# A minibinder on the edge of a glycosyl transferase strand

The starting design is a 67-residue minibinder that pairs a short strand with an exposed strand of its target and rests its first helix alongside. The target is a glycosyl transferase family 28 C-terminal domain-containing protein from Filimonas zeae, possibly just one domain of it.

Target sequence: MQQLIAQCEFVLSRSGYTTVMEMLALQKKALLIPTPGQTEQEYLAQRLTSQHWCYSCFQHDDLLSHLLLAEAFNYQLPQIQPHQLTGAIEAL

Starting binder: DDEDEDEDEDDEFLMRNLAKALRKILREAKKNGKPRSALFNKLYVAQNFSSKLAEEVKALLEAIRAA

Modelled complex:
């Protein structure tokens, strides 16, 4: 899994904590789509987008439009060592 | 039904919509012969989605990259 992610620039995924940790550690640009009703996924997606660490939308949104918006999004990936990411994400 | 079944339905819904969007992109790439957005050449879809459409999405991305 991480080997395939290393060859890509953009990752489309749910906004699960473990997946977000992996993507930020690998410095990948993410389009996050929280599972409806999963409050922690919805909160994390919103917080990461407001920090410009990831881009997000809802699964009922027009995915093509949001894929293009993610490409244009001003990602400001965190400059945090992987061992510090847990604390930084939990502080959000 | 429990949360596992609901999660599968949401993943299926998302993958269906993603496949629909990718089919549109593939049709436009084949019809127009124009460069695709660079995003689709570098896009990875996480494989933890519970959906029968996961293989179709993978094949569509490969076809878009080859067009």
């Amino acid at each position: 899994m991480q080997q395939l992610i290393a060859q890509c620039e953009f990752v489309l995924s749910r906004s699960g904590y473990t997946t977000v940790m992996e993507m930020l550690a690998l410095q990948k640009k993410a389009l996050l789509i929280p599972t409806p009703g999963q409050t922690e996924q919805e909160y994390l997606a919103q917080r990461l987008t407001s920090q410009h660490w990831c881009y997000s939308c809802f699964q009922h949104d027009d995915l093509l439009s949001h894929l293009l918006l993610a490409e244009a999004f001003n990602y400001q990936l965190p400059q945090i060592q992987p061992h510090q990411l847990t604390g930084a994400i939990e502080a959000l | 039904d429990d949360e596992d079944e609901d999660e599968d339905e949401d993943d299926e819904f998302l993958m269906r919509n993603l496949a629909k969007a990718l089919r549109k992109i593939l049709r436009e790439a084949k019809k127009n012969g124009k460069p695709r957005s660079a995003l689709f050449n570098k896009l990875y879809v996480a494989q933890n989605f519970s959906s029968k459409l996961a293989e179709e999405v993978k094949a569509l991305l490969e076809a878009i990259r080859a067009a």

Binder residues 42, 44 and 46 form backbone hydrogen bonds along the target's E9 to L12. The binder's first helix runs from target R14 and Q59 to the hydrophobic L63 and L64, and its loop around L39 covers target F10, L67 and E71.

All structures and outcomes here are computer predictions, not measurements of binding. Each variant carries one or more swaps in the binder and is compared with the baseline, the best design up to that point.

## The loops flanking the paired strand

The first variant is L39F/K42E. Binder L39 lies against target F10, L67 and E71, while K42 pairs its backbone with target E9 and F10. The predicted effect on binding is neutral. F39 reaches target A70 but gives up a backbone hydrogen bond to E71, and E42 keeps only the pairing with F10. Gains and losses may cancel.

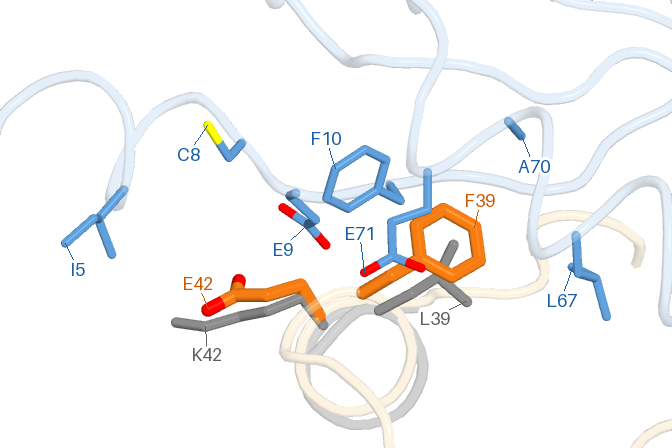
L39F/K42E near target E9, F10, L67, A70 and E71, with old side chains gray, new ones orange and target residues blue. Each close-up shows one of several predicted models, with close polar atoms joined by dashes; only those that persist from model to model count as bonds in the text.

F13Y/A46N changes a ring resting on target Q59 and H60, and an alanine that pairs with the backbone of target L12 and touches S13. Binding is expected to stay much the same. Y13 keeps the ring's contacts, N46 hydrogen-bonds to target S13, and binder N17 bonds to the backbone of target D61. Such polar bonds may do little more than replace bonds to water.

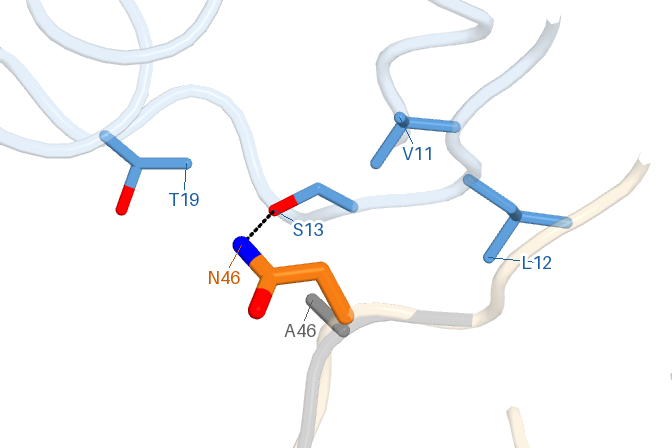
A46N beside target V11, L12, S13 and T19.

A46N is then tried alone, at the same spot beside target L12 and S13. It is expected neither to help nor to hurt. The amide again bonds to S13, evidently with little net return.

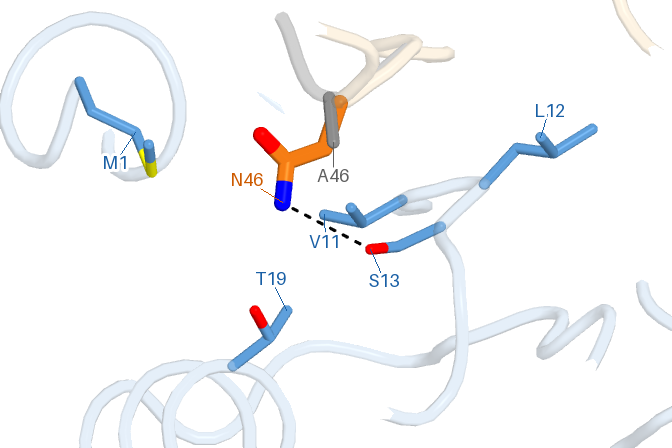
A46N with target M1, V11, L12, S13 and T19.

A46M replaces that alanine, next to target S13, with a long nonpolar side chain. No real change is expected. Methionine adds contact with target V11 and preserves the pairing with L12, which suggests that the backbone matters more here than the side chain.

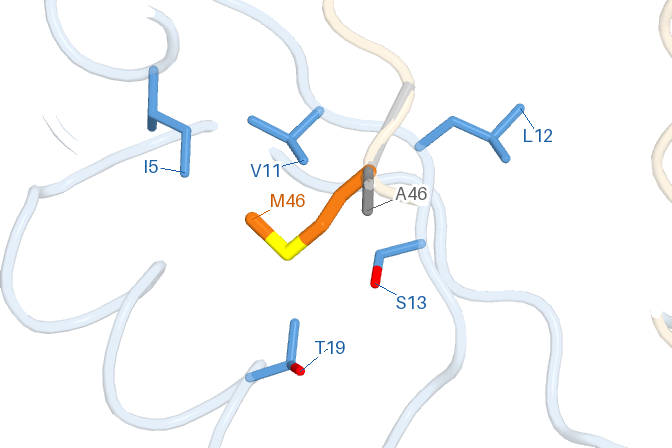
A46M among target I5, V11, L12, S13 and T19.

## The first helix and the strand's neighbors

D10E lengthens a binder acid that sits against target T35 and P36, hydrogen-bonds to Q59 and uses its backbone to bond to R14. The prediction stays level. Glutamate keeps both bonds and the contact with T35 and P36, so the site appears to accommodate the extra length.

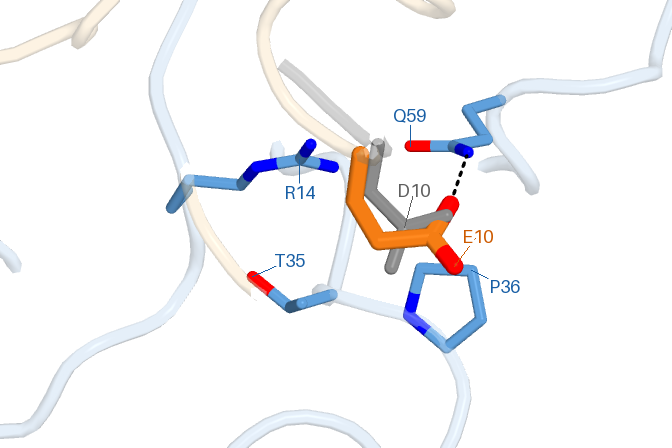
D10E facing target R14, T35, P36 and Q59.

In F13Y/A21I/A46N, the old residues touch target Q59 and H60, target L64, and target L12 and S13, respectively. This combination is expected to help, and it becomes the baseline. Y13 hydrogen-bonds to target H60, N46 bonds to S13, and I21 spans both L63 and L64, although binder L18 loses touch with target L12 and binder I25 with L64.

Since F13Y/A46N made no difference by itself, A21I is the likely source of the gain, at least in this company. A larger aliphatic side chain plausibly buries more of the target's leucines than alanine can.

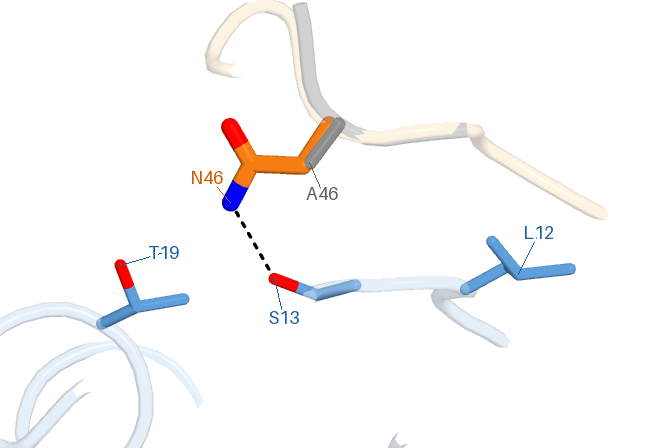
A46N near target L12, S13 and T19.

D10A/K42S shortens two charged residues. Binder D10 contacts target R14, T35, P36 and Q59, and in this baseline K42 forms a salt bridge with target E9 as well as pairing with the strand. Predicted binding holds steady. A10 bonds to R14 and Q59 through its backbone, while S42 loses the bridge but stays paired with target F10. Neither charge seems essential.

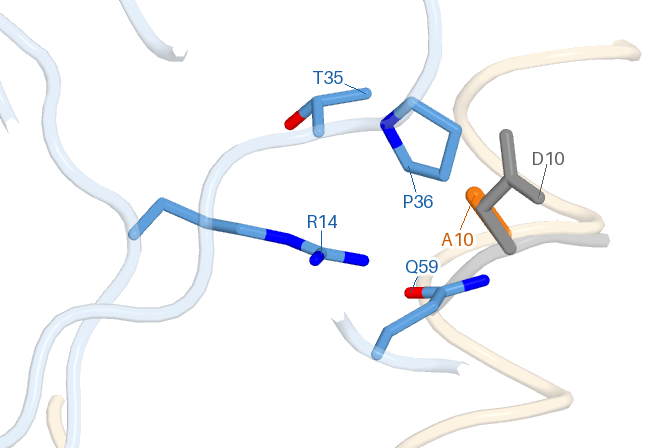
D10A with target R14, T35, P36 and Q59.

S37T/N46T puts threonine in place of two hydrogen-bonding residues, S37 at target E71 and N46 at target S13. The variant is expected to bind about as well as the baseline. T37 keeps its bond and adds contact with target L68, while T46 drops the bond to S13, a further sign that this bond is dispensable.

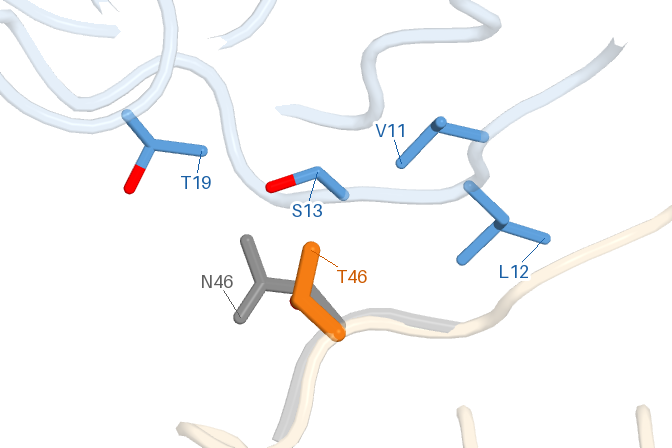
N46T next to target V11, L12, S13 and T19.

E7D shortens an acid in the binder's first helix that has no lasting contact with the target. The expected effect is negligible. D7 only grazes target T35 and Q38, and is probably too peripheral to matter.

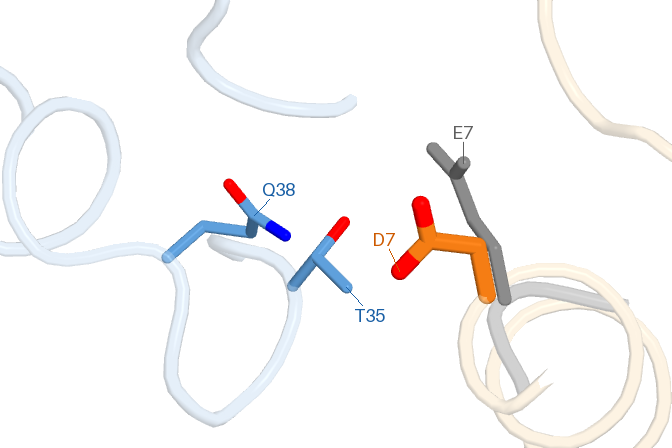
E7D near target T35 and Q38.

D10H brings an imidazole ring to the position where the binder's aspartate meets target R14, T35, P36 and Q59. Again, no shift in binding is expected. H10 lies against T35 and P36 and bonds to R14 and Q59 through its backbone, while binder Y44 loses contact with target I5. Position 10 appears to rely on main-chain bonding that many side chains allow.

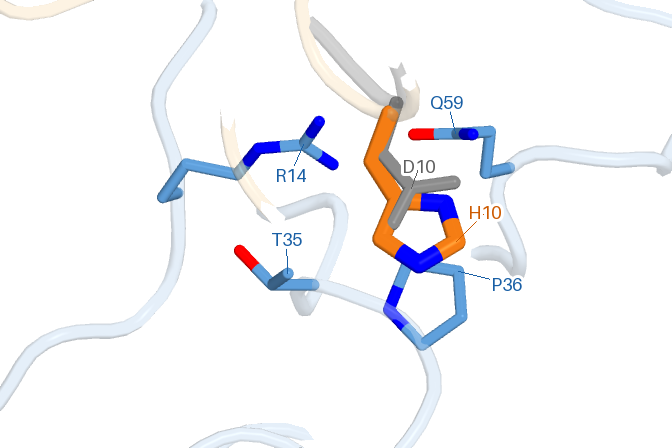
D10H beside target R14, T35, P36 and Q59.

Y44W/N46D/F49L alters the strand and the loop after it. Y44 pairs with target F10 and L12 and covers I5, C8 and V11; N46 bonds to target S13; F49 lies across target L12, S13 and R14. Together the swaps are expected to leave binding where it is. W44 and D46 reproduce their predecessors' contacts, while L49 retains only R14. The preserved strand pairing may explain the tolerance.

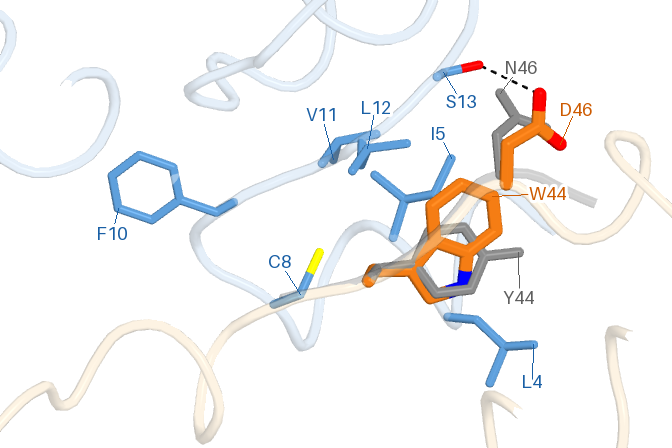
Y44W/N46D along target I5, C8, F10, V11, L12 and S13.

## Around the target's F10 and helical leucines

D10E/F40M/L43Y changes the acid near target R14 and Q59, a phenylalanine against target L67, and a strand leucine against target F10. It is expected to hurt badly. E10 and M40 keep the old contacts and Y43 spreads onto target L12 and L67, but binder Y13 loses its hydrogen bond to target H60, and binder L39 its backbone bond to target E71.

D10E was harmless on the earlier baseline, so suspicion falls on the other two swaps, which cannot be separated. A bulky, polar-tipped tyrosine may crowd this hydrophobic patch, or methionine may support it less well than a ring.

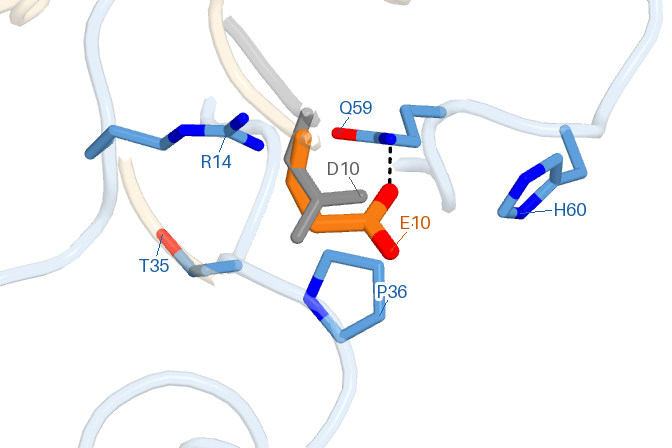
D10E near target R14, T35, P36, Q59 and H60.

Y13V/L43V shrinks the tyrosine that leans on target Q59 and bonds to H60, along with the leucine on target F10. The pair is expected to hurt. V13 hardly reaches Q59, and V43 only brushes F10. Binder D10 also parts from Q59, and binder L39 loses its backbone bond to E71. Valine is probably too short at one or both sites.

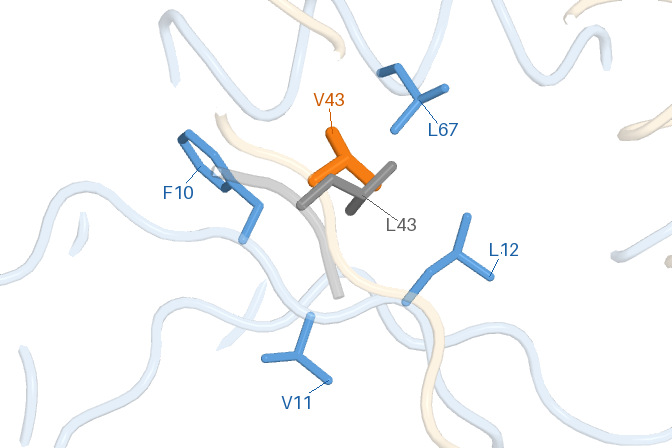
L43V facing target F10, V11, L12 and L67.

N41R replaces a loop asparagine that makes no sustained contact with the target. This swap is expected to help and is carried forward. R41 makes no sustained contact either, but binder F40 now meets target L64 and binder L43 meets target L67. The loop may settle differently, though the arginine's own contacts offer no explanation.

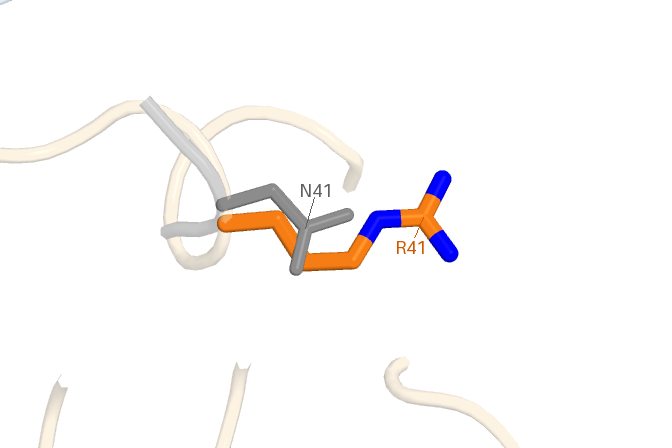
N41R, with no target residue close enough to be drawn.

L18N exchanges the helix leucine that touches target L63 for a polar residue of similar size. It is expected to hurt severely. The binder can no longer be placed reliably on the target, so no new contacts can be read. An amide would be poorly satisfied among nonpolar neighbors, and it could also unsettle the binder's own helix.

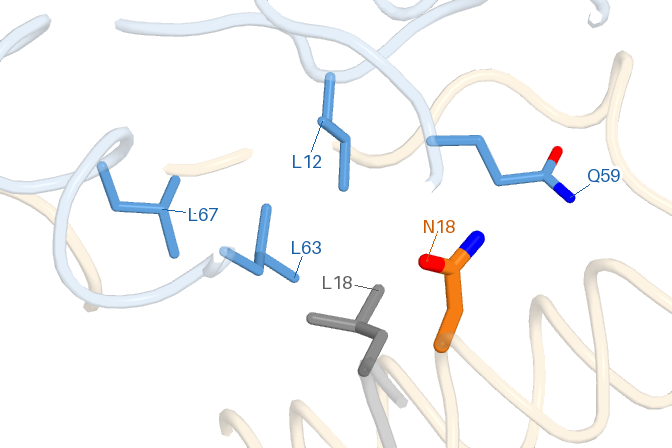
L18N near target L12, Q59, L63 and L67.

L18F/I21W enlarges two helix residues, L18 on target L63 and I21 on target L63 and L64. Here too, a large loss of binding is expected. F18 adds target L12, W21 trades L63 for L67, and binder V45 gains contact with L12. The added contacts do not account for the loss, but one or both rings may be too bulky for the helix to seat well.

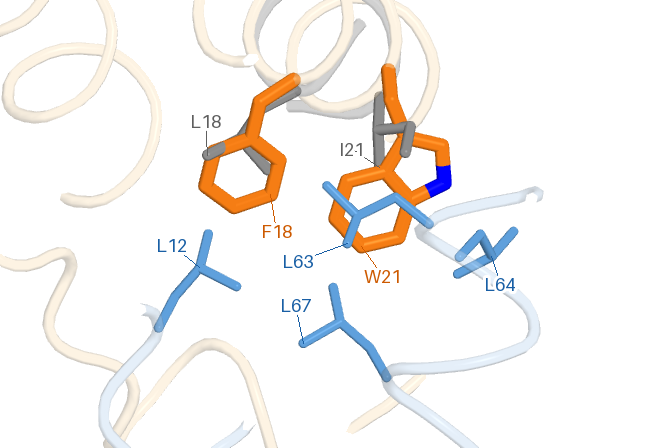
L18F/I21W against target L12, L63, L64 and L67.

## The loops along the target's polar rim

A38R/L39I changes an alanine that only skims target E71 and the leucine lying on target F10, L67 and E71. These swaps are expected to help, and both enter the baseline. R38 forms salt bridges with target E9 and E71, despite the like charge of target K29 nearby, and both new residues bond to E71 through their backbones. I39 keeps the leucine's contacts. Binder L43 gains target V11, while it and binder F40 leave L67.

An arginine between two glutamates is an attractive explanation, but neither swap is tested alone.

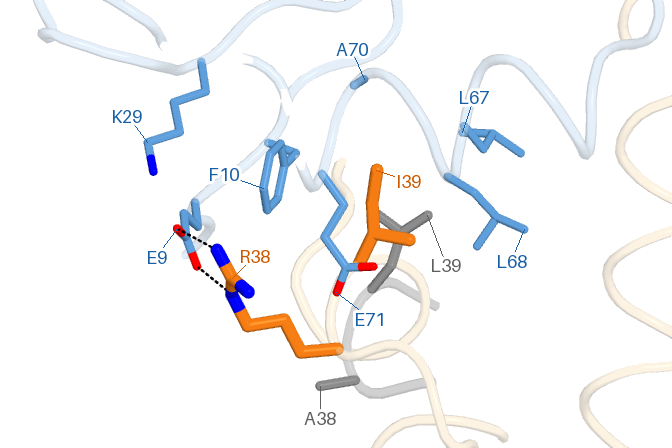
A38R/L39I among target E9, F10, K29, L67 and E71.

K42S, now by itself, removes the lysine that rests against target E9 and pairs with the backbone of E9 and F10. Expected binding is essentially unchanged. Serine keeps the pairing and adds a side-chain bond to the backbone of E9. As with the earlier swaps here, the main chain seems to do the work.

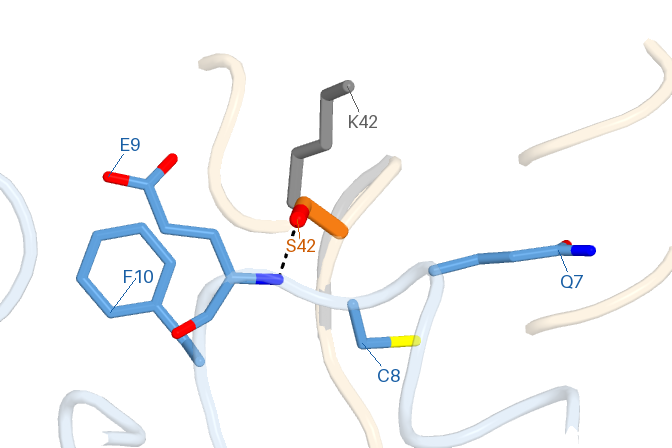
K42S beside target Q7, C8, E9 and F10.

D10A/Q47F replaces the aspartate at target R14, T35, P36 and Q59, and a loop glutamine in faint contact with target M1. The variant is expected to be on a par with the baseline. A10 keeps P36 and a backbone bond to Q59, and F47 settles on target L12, S13 and R14. Among other shifts, binder F49 loses L12, so the new ring may largely be sharing a surface that was already covered.

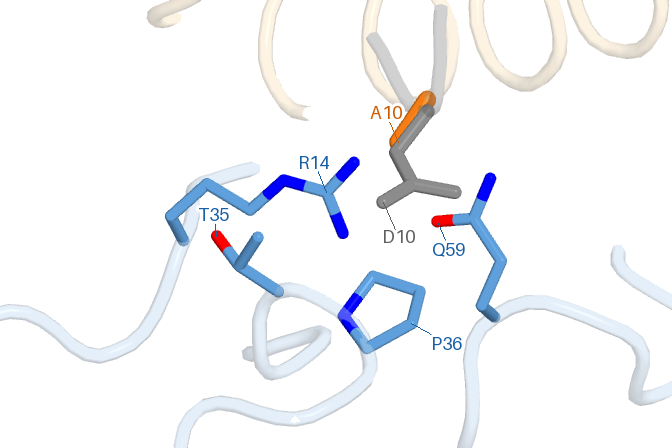
D10A with target R14, T35, P36 and Q59.

## The resulting complex

The best design carries F13Y/A21I/A38R/L39I/N41R/A46N. It is predicted to bind far better than the starting design, and its interface is modelled with confidence.

Final binder: DDEDEDEDEDDEYLMRNLAKILRKILREAKKNGKPRSRIFRKLYVNQNFSSKLAEEVKALLEAIRAA

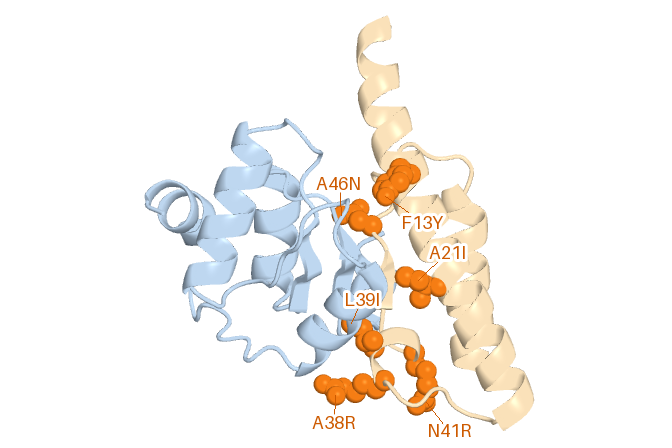
The whole final complex, with the target pale blue, the binder pale orange and side chains that differ from the start as orange spheres.

## What this target wants

The predictions favor a binder that pairs its backbone with the target's E9 to L12 through positions 42, 44 and 46. Side chains there have some freedom: 42 tolerates lysine, serine or glutamate, 44 either tyrosine or tryptophan, and 46 a range of polar and nonpolar residues. Helix position 10 is similarly permissive.

The hydrophobic contacts look more demanding. The favored arrangement has binder L18 and I21 on target L63 and L64, binder F40 beside them, binder L43 on target F10, and an aromatic residue at 13 against target Q59 and H60. At the rim, the predictions favor R38 between target E9 and E71 together with I39 over target F10 and L67. They also favor R41, for reasons that remain unclear.

They argue against asparagine at 18, large rings at 18 and 21 together, valines at 13 and 43 together, and the combination of M40 with Y43. Extra contacts alone are a poor guide: this surface appears to reward nonpolar side chains of the right size, held beside an intact strand pairing.